The starting design was an antibody Fv modelled against a Bacteroidota protein containing a polymerase beta nucleotidyltransferase domain. All structures and binding effects described here were predicted, and none were measured.

Target sequence: MQNEINNKIIDYLIQYNPTRIGLFGSYARNEDKPGSDIDILVDFSDKITLFDLGGIKYDLSEILKRPVDIVSERGLNTRLRDSILKDLKVIF

Starting design: VH: EVKLVESGGGLVKPGGSLKLSCAASGFTSSYPGESWVRQTADKRLEWVASIFQDGGQVYSGSVKGRFTISRDIARNILYLQMSSLRSEDTAMYYCARLVRPPSYKYYWGQGTLVTVSA VL: DVVVTQTPLSLPVSLGDQASISCRSSQSDVDGFVYADLEWYLQKPGQSPKLLIYKADNRASGVPDRFSGSGSGTDFTLKISRVEAEDLGVYYCFQILEDTFTFGGGTKLEIK

Heavy- and light-chain residues carry the prefixes H: and L:, and target residues have none. Numbering runs sequentially along each chain.

The heavy chain lay along the target helix from Leu50 to Asp59. H:Ser50, H:Phe52 and H:Leu98 gathered around Phe51, joined by L:Phe101, while H:Tyr31 and H:Gln53 met Tyr58. Light-chain CDR-L1 covered the preceding loop, Lys47 to Thr49, and reached Arg74. This design was the first baseline, the running best against which each round was judged.

## Round 1

Swapping H:arginine 100 to lysine, L:aspartate 29 to leucine and L:phenylalanine 101 to glycine sent computed binding down. H:Arg100 in CDR-H3 had formed a salt bridge with Asp59, L:Asp29 had formed another with Lys47, and L:Phe101 had rested against Phe51. Lysine keeps its charge, but leucine has none and glycine offers no side chain. The variant could not be placed reliably, leaving the cause uncertain.

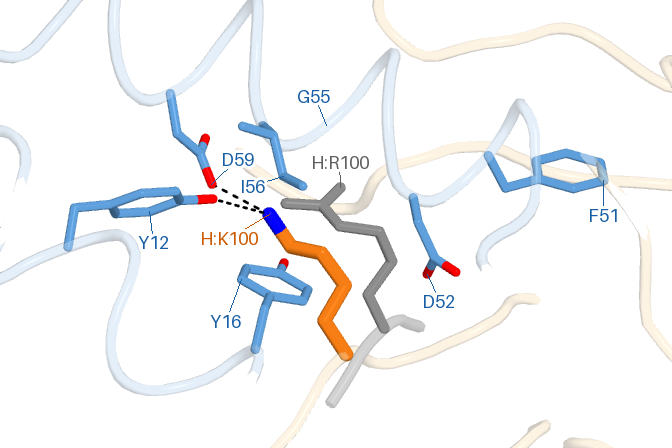
H:Arg100 to lysine near Gly55 and Asp59, with the old side chain in gray, the new one in orange and target residues in blue. Here and below, any dashes link polar atoms that lie close in one sampled model; the text goes by what most predictions agree on, which may be fewer bonds.

## Round 2

With H:leucine 98 to alanine, H:proline 101 to isoleucine and L:phenylalanine 101 to tyrosine, the design underperformed badly in silico. H:Leu98 and L:Phe101 had both touched Phe51, while H:Pro101 only grazed the target. No dependable pose emerged. Shortening the leucine and adding a hydroxyl may have spoiled a greasy pocket, and losing proline may have loosened CDR-H3.

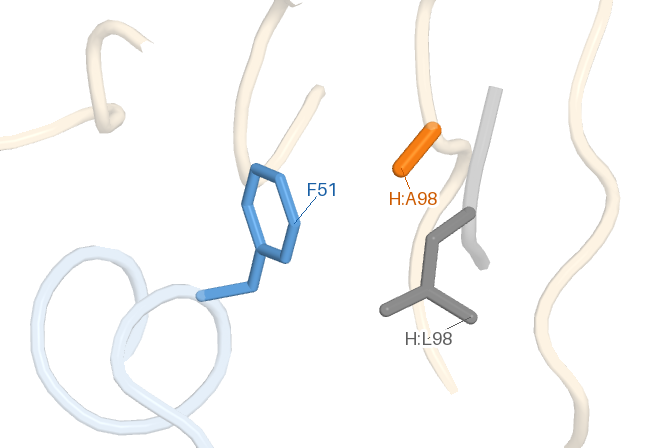
H:Leu98 to alanine beside Phe51.

## Round 3

H:tyrosine 31 to arginine and H:glutamate 34 to arginine were together predicted to be strongly deleterious. In CDR-H1, H:Tyr31 had leaned on Tyr58 and H:Glu34 had sat at the edge of Phe51. The new pose was uncertain, but a long cation so near the hydrophobic center could be hard to accommodate.

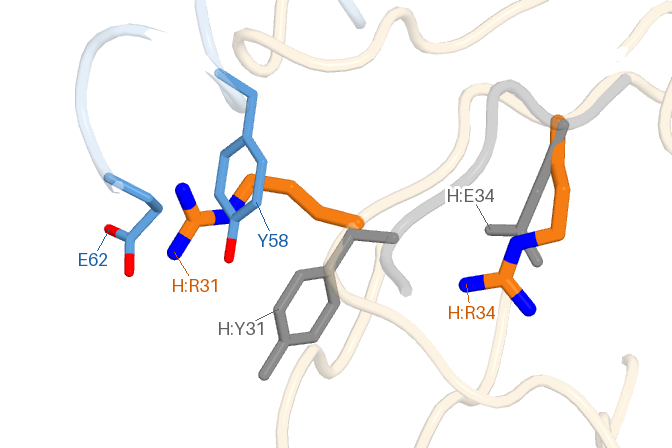
H:Tyr31 and H:Glu34 to arginine, with the variant laid onto the earlier pose near Tyr58 and Glu62.

## Round 4

The pairing of H:glutamine 57 to isoleucine and L:tyrosine 35 to aspartate was predicted to be neutral. Neither residue at H:57 engaged the target steadily. L:Tyr35 had covered Ile48, Thr49, Leu50 and Leu53, whereas the aspartate touched Lys47, hydrogen-bonded to the Ile48 backbone and formed a salt bridge with Arg74.

The pose shifted, bringing L:Val34 onto Thr49 and Leu50 and breaking the backbone bond from L:Ala36 to Ile48. Gains and losses seemingly cancelled, and the baseline stood.

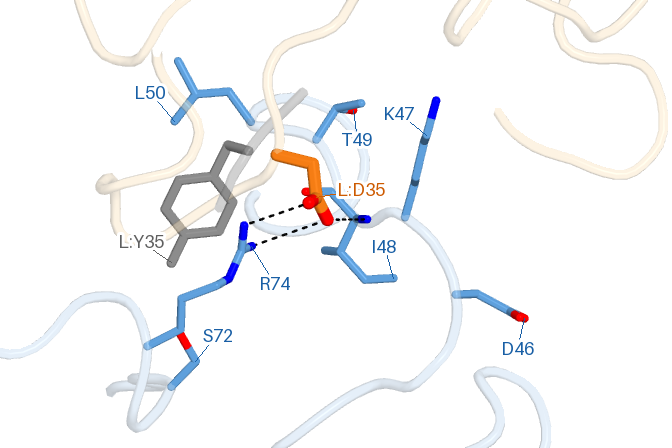
L:Tyr35 to aspartate among Lys47, Ile48, Thr49, Leu50 and Arg74.

## Round 5

A variant with H:tyrosine 31 to phenylalanine and H:phenylalanine 52 to aspartate was expected to be a much weaker binder. The first swap only removed a hydroxyl near Tyr58. The second put a charge where CDR-H2 had covered Leu50 and Phe51. Burying a carboxylate is costly, making that the likelier cause, although no trustworthy pose was available to check.

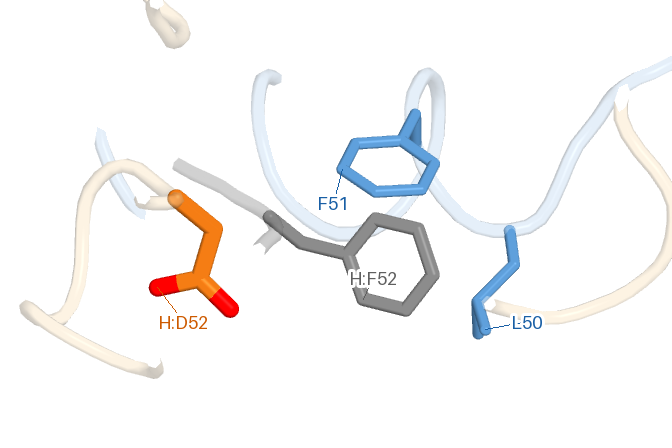
H:Phe52 to aspartate beside Leu50 and Phe51.

## Round 6

Computed binding fell sharply with H:tyrosine 31 to tryptophan, H:phenylalanine 52 to valine and L:aspartate 37 to leucine. The original residues had met Tyr58, the Leu50–Phe51 pair and Thr49, respectively. The variant found no convincing placement. Valine may have been too short for its patch, but the bulkier indole or the lost acid could also have mattered.

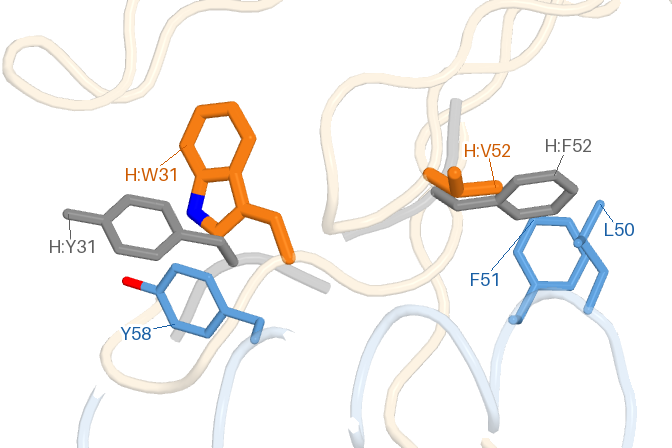
H:Phe52 to valine and H:Tyr31 to tryptophan near Leu50, Phe51 and Tyr58.

## Round 7

Combining H:proline 32 to leucine, H:phenylalanine 52 to leucine and H:valine 58 to phenylalanine outperformed the baseline in silico. H:Pro32 and H:Val58 had made no lasting contact, but H:Leu32 now reached Phe51 and H:Phe58 reached Leu50. H:Leu52 kept both of those partners and added Gly54, where the absent side chain lets a binder approach the helix closely.

Fuller burial of this hydrophobic patch plausibly explained the gain, even though H:Arg100 eased off Gly55. All three swaps entered the new baseline.

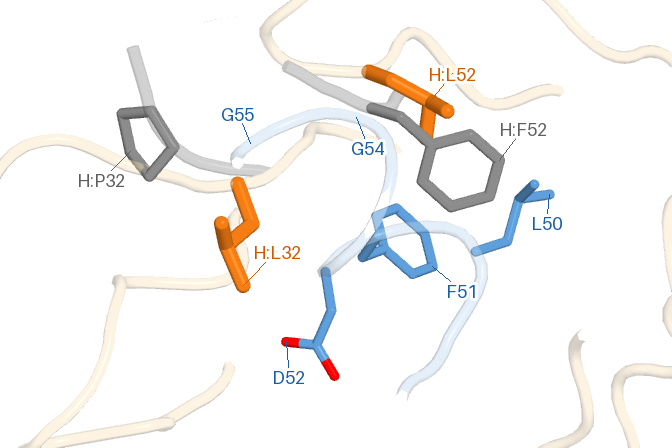
H:Phe52 and H:Pro32 to leucine around Leu50, Phe51 and Gly54.

## Round 8

Returning H:leucine 52 to phenylalanine, along with L:aspartate 57 to asparagine, was predicted to be deleterious. The ring still met Leu50 and Phe51 but missed Gly54. Since L:57 in CDR-L2 had no steady contact in either form, the result suggested that leucine fitted this setting better, though the lost charge could have acted indirectly.

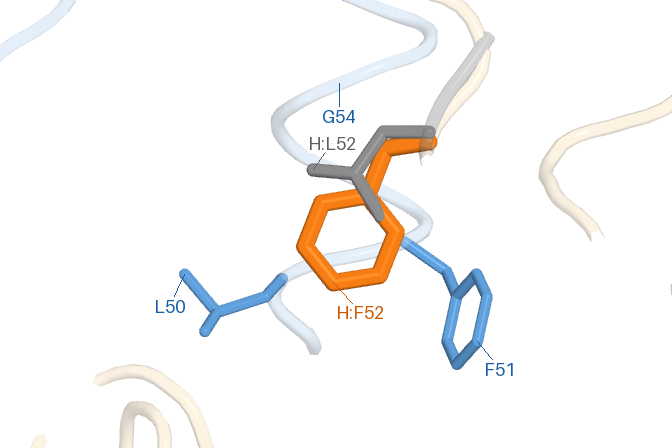
H:Leu52 to phenylalanine beside Leu50, Phe51 and Gly54.

## Round 9

H:serine 50 to tryptophan with L:alanine 36 to serine drove computed binding far down. The tryptophan touched Phe51 as serine had, and L:Ser36 made a backbone hydrogen bond with Ile48, which the alanine had only brushed. However, H:Leu52 lost Gly54 and L:Val34 lost Ser72. The large indole may have wedged the partners apart.

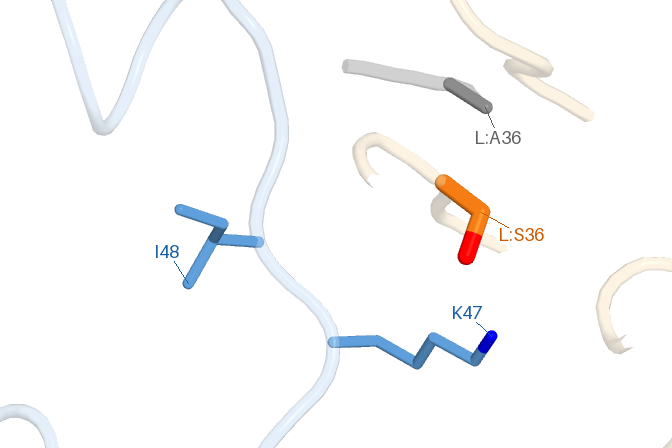
L:Ala36 to serine next to Lys47 and Ile48.

## Round 10

The design carrying H:glycine 33 to alanine, L:tyrosine 35 to asparagine and L:alanine 56 to valine underperformed in silico. H:Ala33 gained contact with Phe51, and L:Val56 with Lys47. L:Asn35, however, only skimmed the surface from Ile48 to Leu53 that tyrosine had covered. Unlike the aspartate of round 4, it offered no salt bridge in exchange, which may explain the loss.

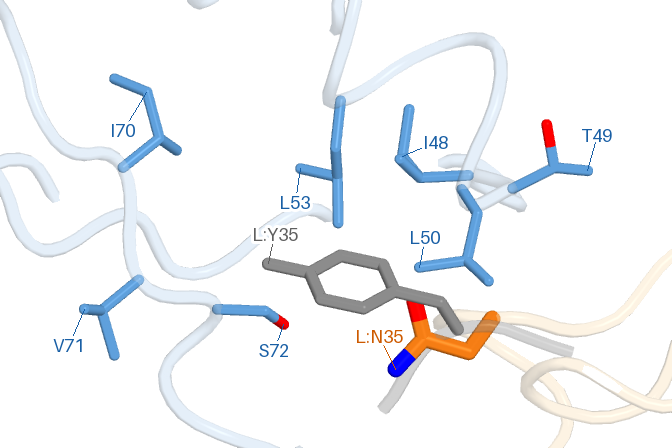
L:Tyr35 to asparagine near Ile48, Thr49, Leu50 and Leu53.

## Round 11

Swapping H:glycine 33 to tyrosine and H:phenylalanine 58 to methionine was predicted to be highly deleterious. The glycine had lain just beside Phe51, possibly with too little room for a ring, and flexible methionine may have covered Leu50 less well than phenylalanine. Without a reliable pose, both ideas remained conjecture.

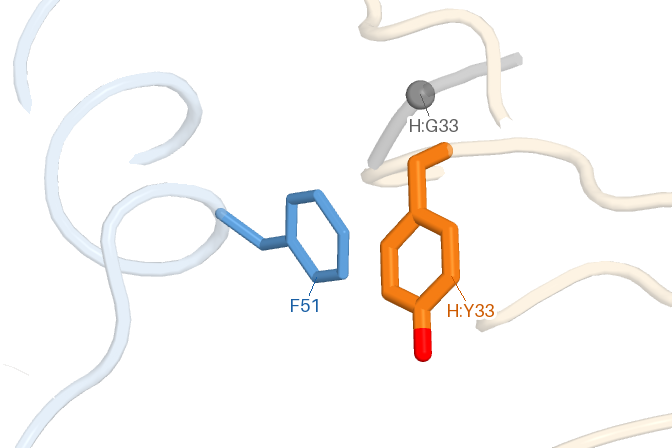
H:Gly33 to tyrosine beside Phe51.

## Round 12

H:serine 35 to asparagine, H:phenylalanine 58 to serine and H:leucine 98 to tyrosine gave a design expected to bind far more weakly. H:Phe58 had covered Leu50, H:Leu98 had pressed on Phe51, and H:Ser35 had bordered it. The model settled on no clear arrangement. Probably the swaps exposed Leu50 while crowding Phe51 with larger, more polar groups.

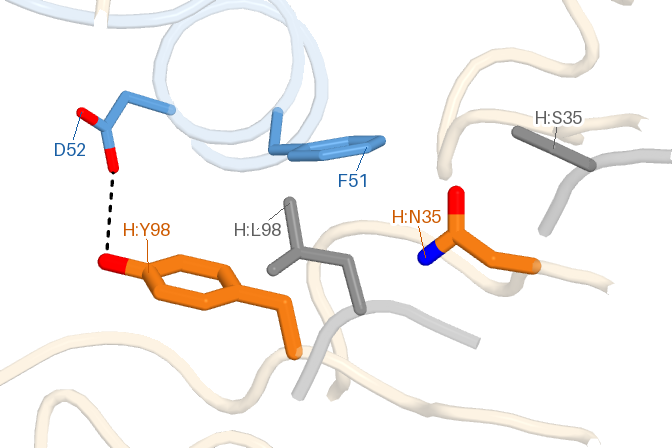
H:Leu98 to tyrosine and H:Ser35 to asparagine near Phe51 and Asp52.

## Round 13

Computed binding dropped steeply after H:glycine 33 to methionine, H:leucine 52 to glycine and L:valine 34 to isoleucine. The methionine reached Phe51, but H:Gly52 gave up nearly all of the leucine's contact, and H:Leu98 also left Phe51. L:Ile34 lost the valine's hold on Ser72 and Gly75. New contacts from H:Phe58 to Phe51 and L:Phe33 to Gly75 apparently could not compensate.

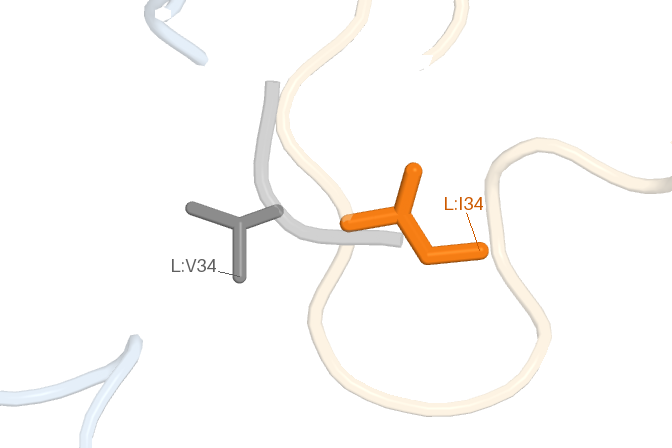
L:Val34 to isoleucine, with the old binder laid onto the new pose and no target residue close enough to draw.

## Round 14

The swaps H:leucine 32 to valine, H:tyrosine 104 to phenylalanine and L:isoleucine 96 to valine underperformed by a wide margin in silico. H:Val32 still touched Phe51, but L:Val96 in CDR-L3 no longer did, and H:104 stayed peripheral. H:Arg100 gained a hydrogen bond to the Gly55 backbone, while contacts with Gly54 and Ser72 disappeared. Even small trims seemed able to loosen the fit around Phe51.

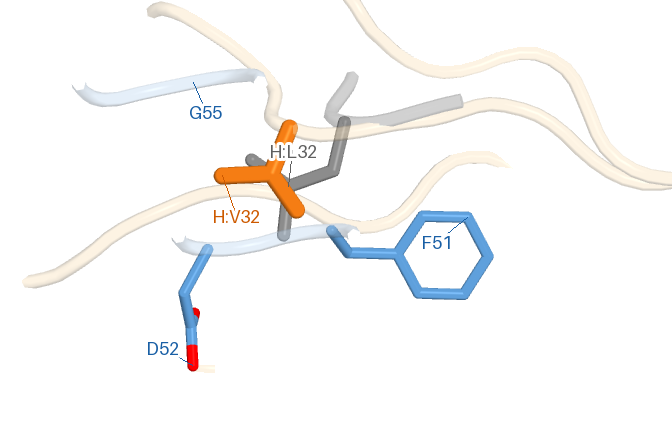
H:Leu32 to valine near Phe51, Asp52 and Gly55.

## Round 15

H:aspartate 54 to methionine and L:lysine 55 to asparagine were jointly predicted to be severely deleterious. H:Asp54 had lain against Gly54 and Lys57. L:Lys55 had hydrogen-bonded to the Lys47 backbone and formed a salt bridge with Asp52. Each swap thus removed a charge near an opposite one, a plausible cause, though the variant's pose was unresolved.

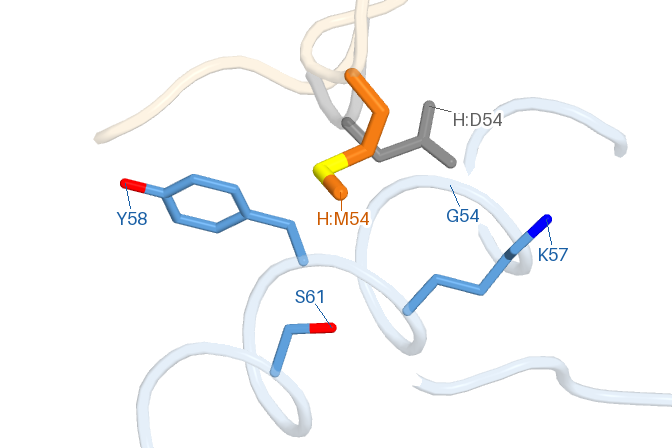
H:Asp54 to methionine near Gly54, Lys57 and Tyr58.

## Round 16

With H:leucine 32 to proline, H:phenylalanine 58 to valine and L:aspartate 57 to serine, computed binding went down greatly. The proline scarcely reached Phe51, the valine lost Leu50, and L:57 remained out of contact. H:Leu52, though retained, slipped off Gly54. This suggested that the gain in round 7 needed at least one of the two reverted residues.

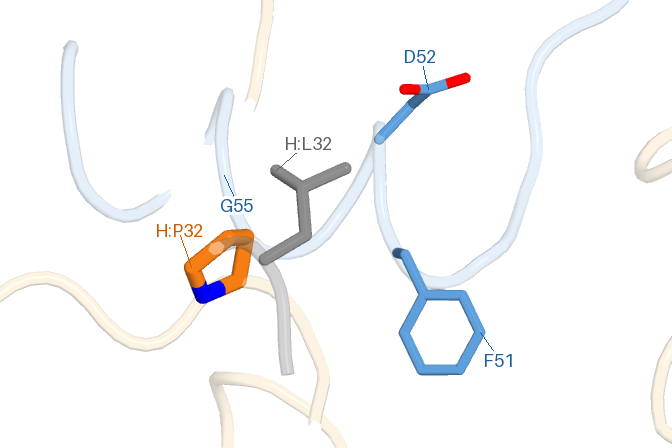
H:Leu32 to proline near Phe51, Asp52 and Gly55.

## Round 17

L:glycine 32 to serine with L:tyrosine 35 to aspartate was expected to yield a stronger binder. The glycine had hardly touched Gly75, whereas L:Ser32 made a backbone hydrogen bond with Arg74. L:Asp35 again traded the tyrosine's packing for contact with Lys47, hydrogen bonds to Ile48 and a salt bridge with Arg74. L:Phe33 moved onto Leu53 and L:Val34 onto Thr49, perhaps replacing the ring's coverage, although H:Ser50 left Phe51 and H:Leu52 left Gly54.

Both swaps were kept. The aspartate had been part of a neutral pair in round 4, but the background and partner swap differed here, so neither swap could take sole credit.

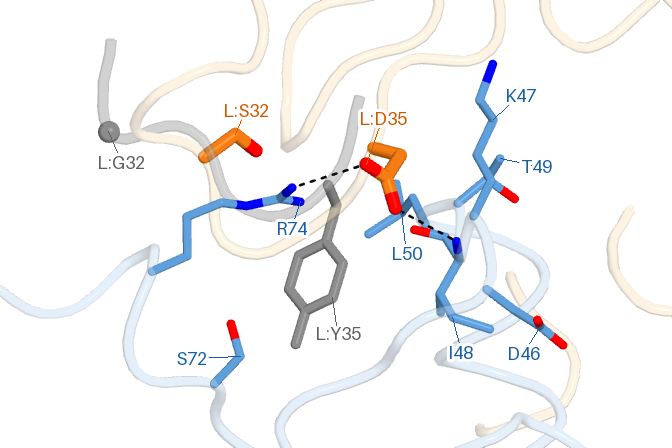
L:Tyr35 to aspartate and L:Gly32 to serine near Lys47, Ile48, Thr49 and Arg74.

## What the target wants

The best design combined the swaps from rounds 7 and 17. It was expected to be a much stronger binder than the start, with moderate confidence in its modelled interface.

Final design: VH: EVKLVESGGGLVKPGGSLKLSCAASGFTSSYLGESWVRQTADKRLEWVASILQDGGQFYSGSVKGRFTISRDIARNILYLQMSSLRSEDTAMYYCARLVRPPSYKYYWGQGTLVTVSA VL: DVVVTQTPLSLPVSLGDQASISCRSSQSDVDSFVDADLEWYLQKPGQSPKLLIYKADNRASGVPDRFSGSGSGTDFTLKISRVEAEDLGVYYCFQILEDTFTFGGGTKLEIK

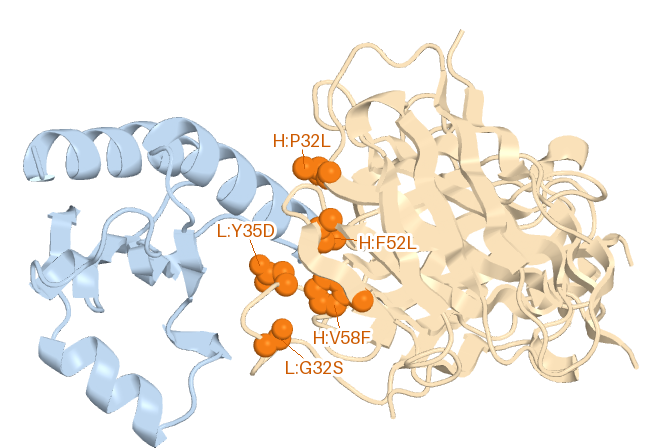
The whole final complex, with the target in pale blue, the binder in pale orange and side chains that differ from the start as orange spheres.

The predictions favored a close hydrophobic enclosure of Leu50 and Phe51, built from leucines at H:32, H:52 and H:98, phenylalanines at H:58 and L:101, and isoleucine at L:96. Around it they favored complementary charges: H:Arg100 at Asp59, H:Asp54 near Lys57 and L:Lys55 at Asp52. In CDR-L1, the preferred arrangement had L:Asp35 linking the Ile48 backbone to Arg74, L:Ser32 also bonding to Arg74, and L:Phe33 and L:Val34 covering Leu53.

Because swaps came in groups, the lessons for single positions are inferences. The predictions argued against shrinking the enclosure's side chains to valine or smaller, introducing charge there, putting bulky residues at H:33 or H:50, and removing the surrounding charges without a replacement interaction.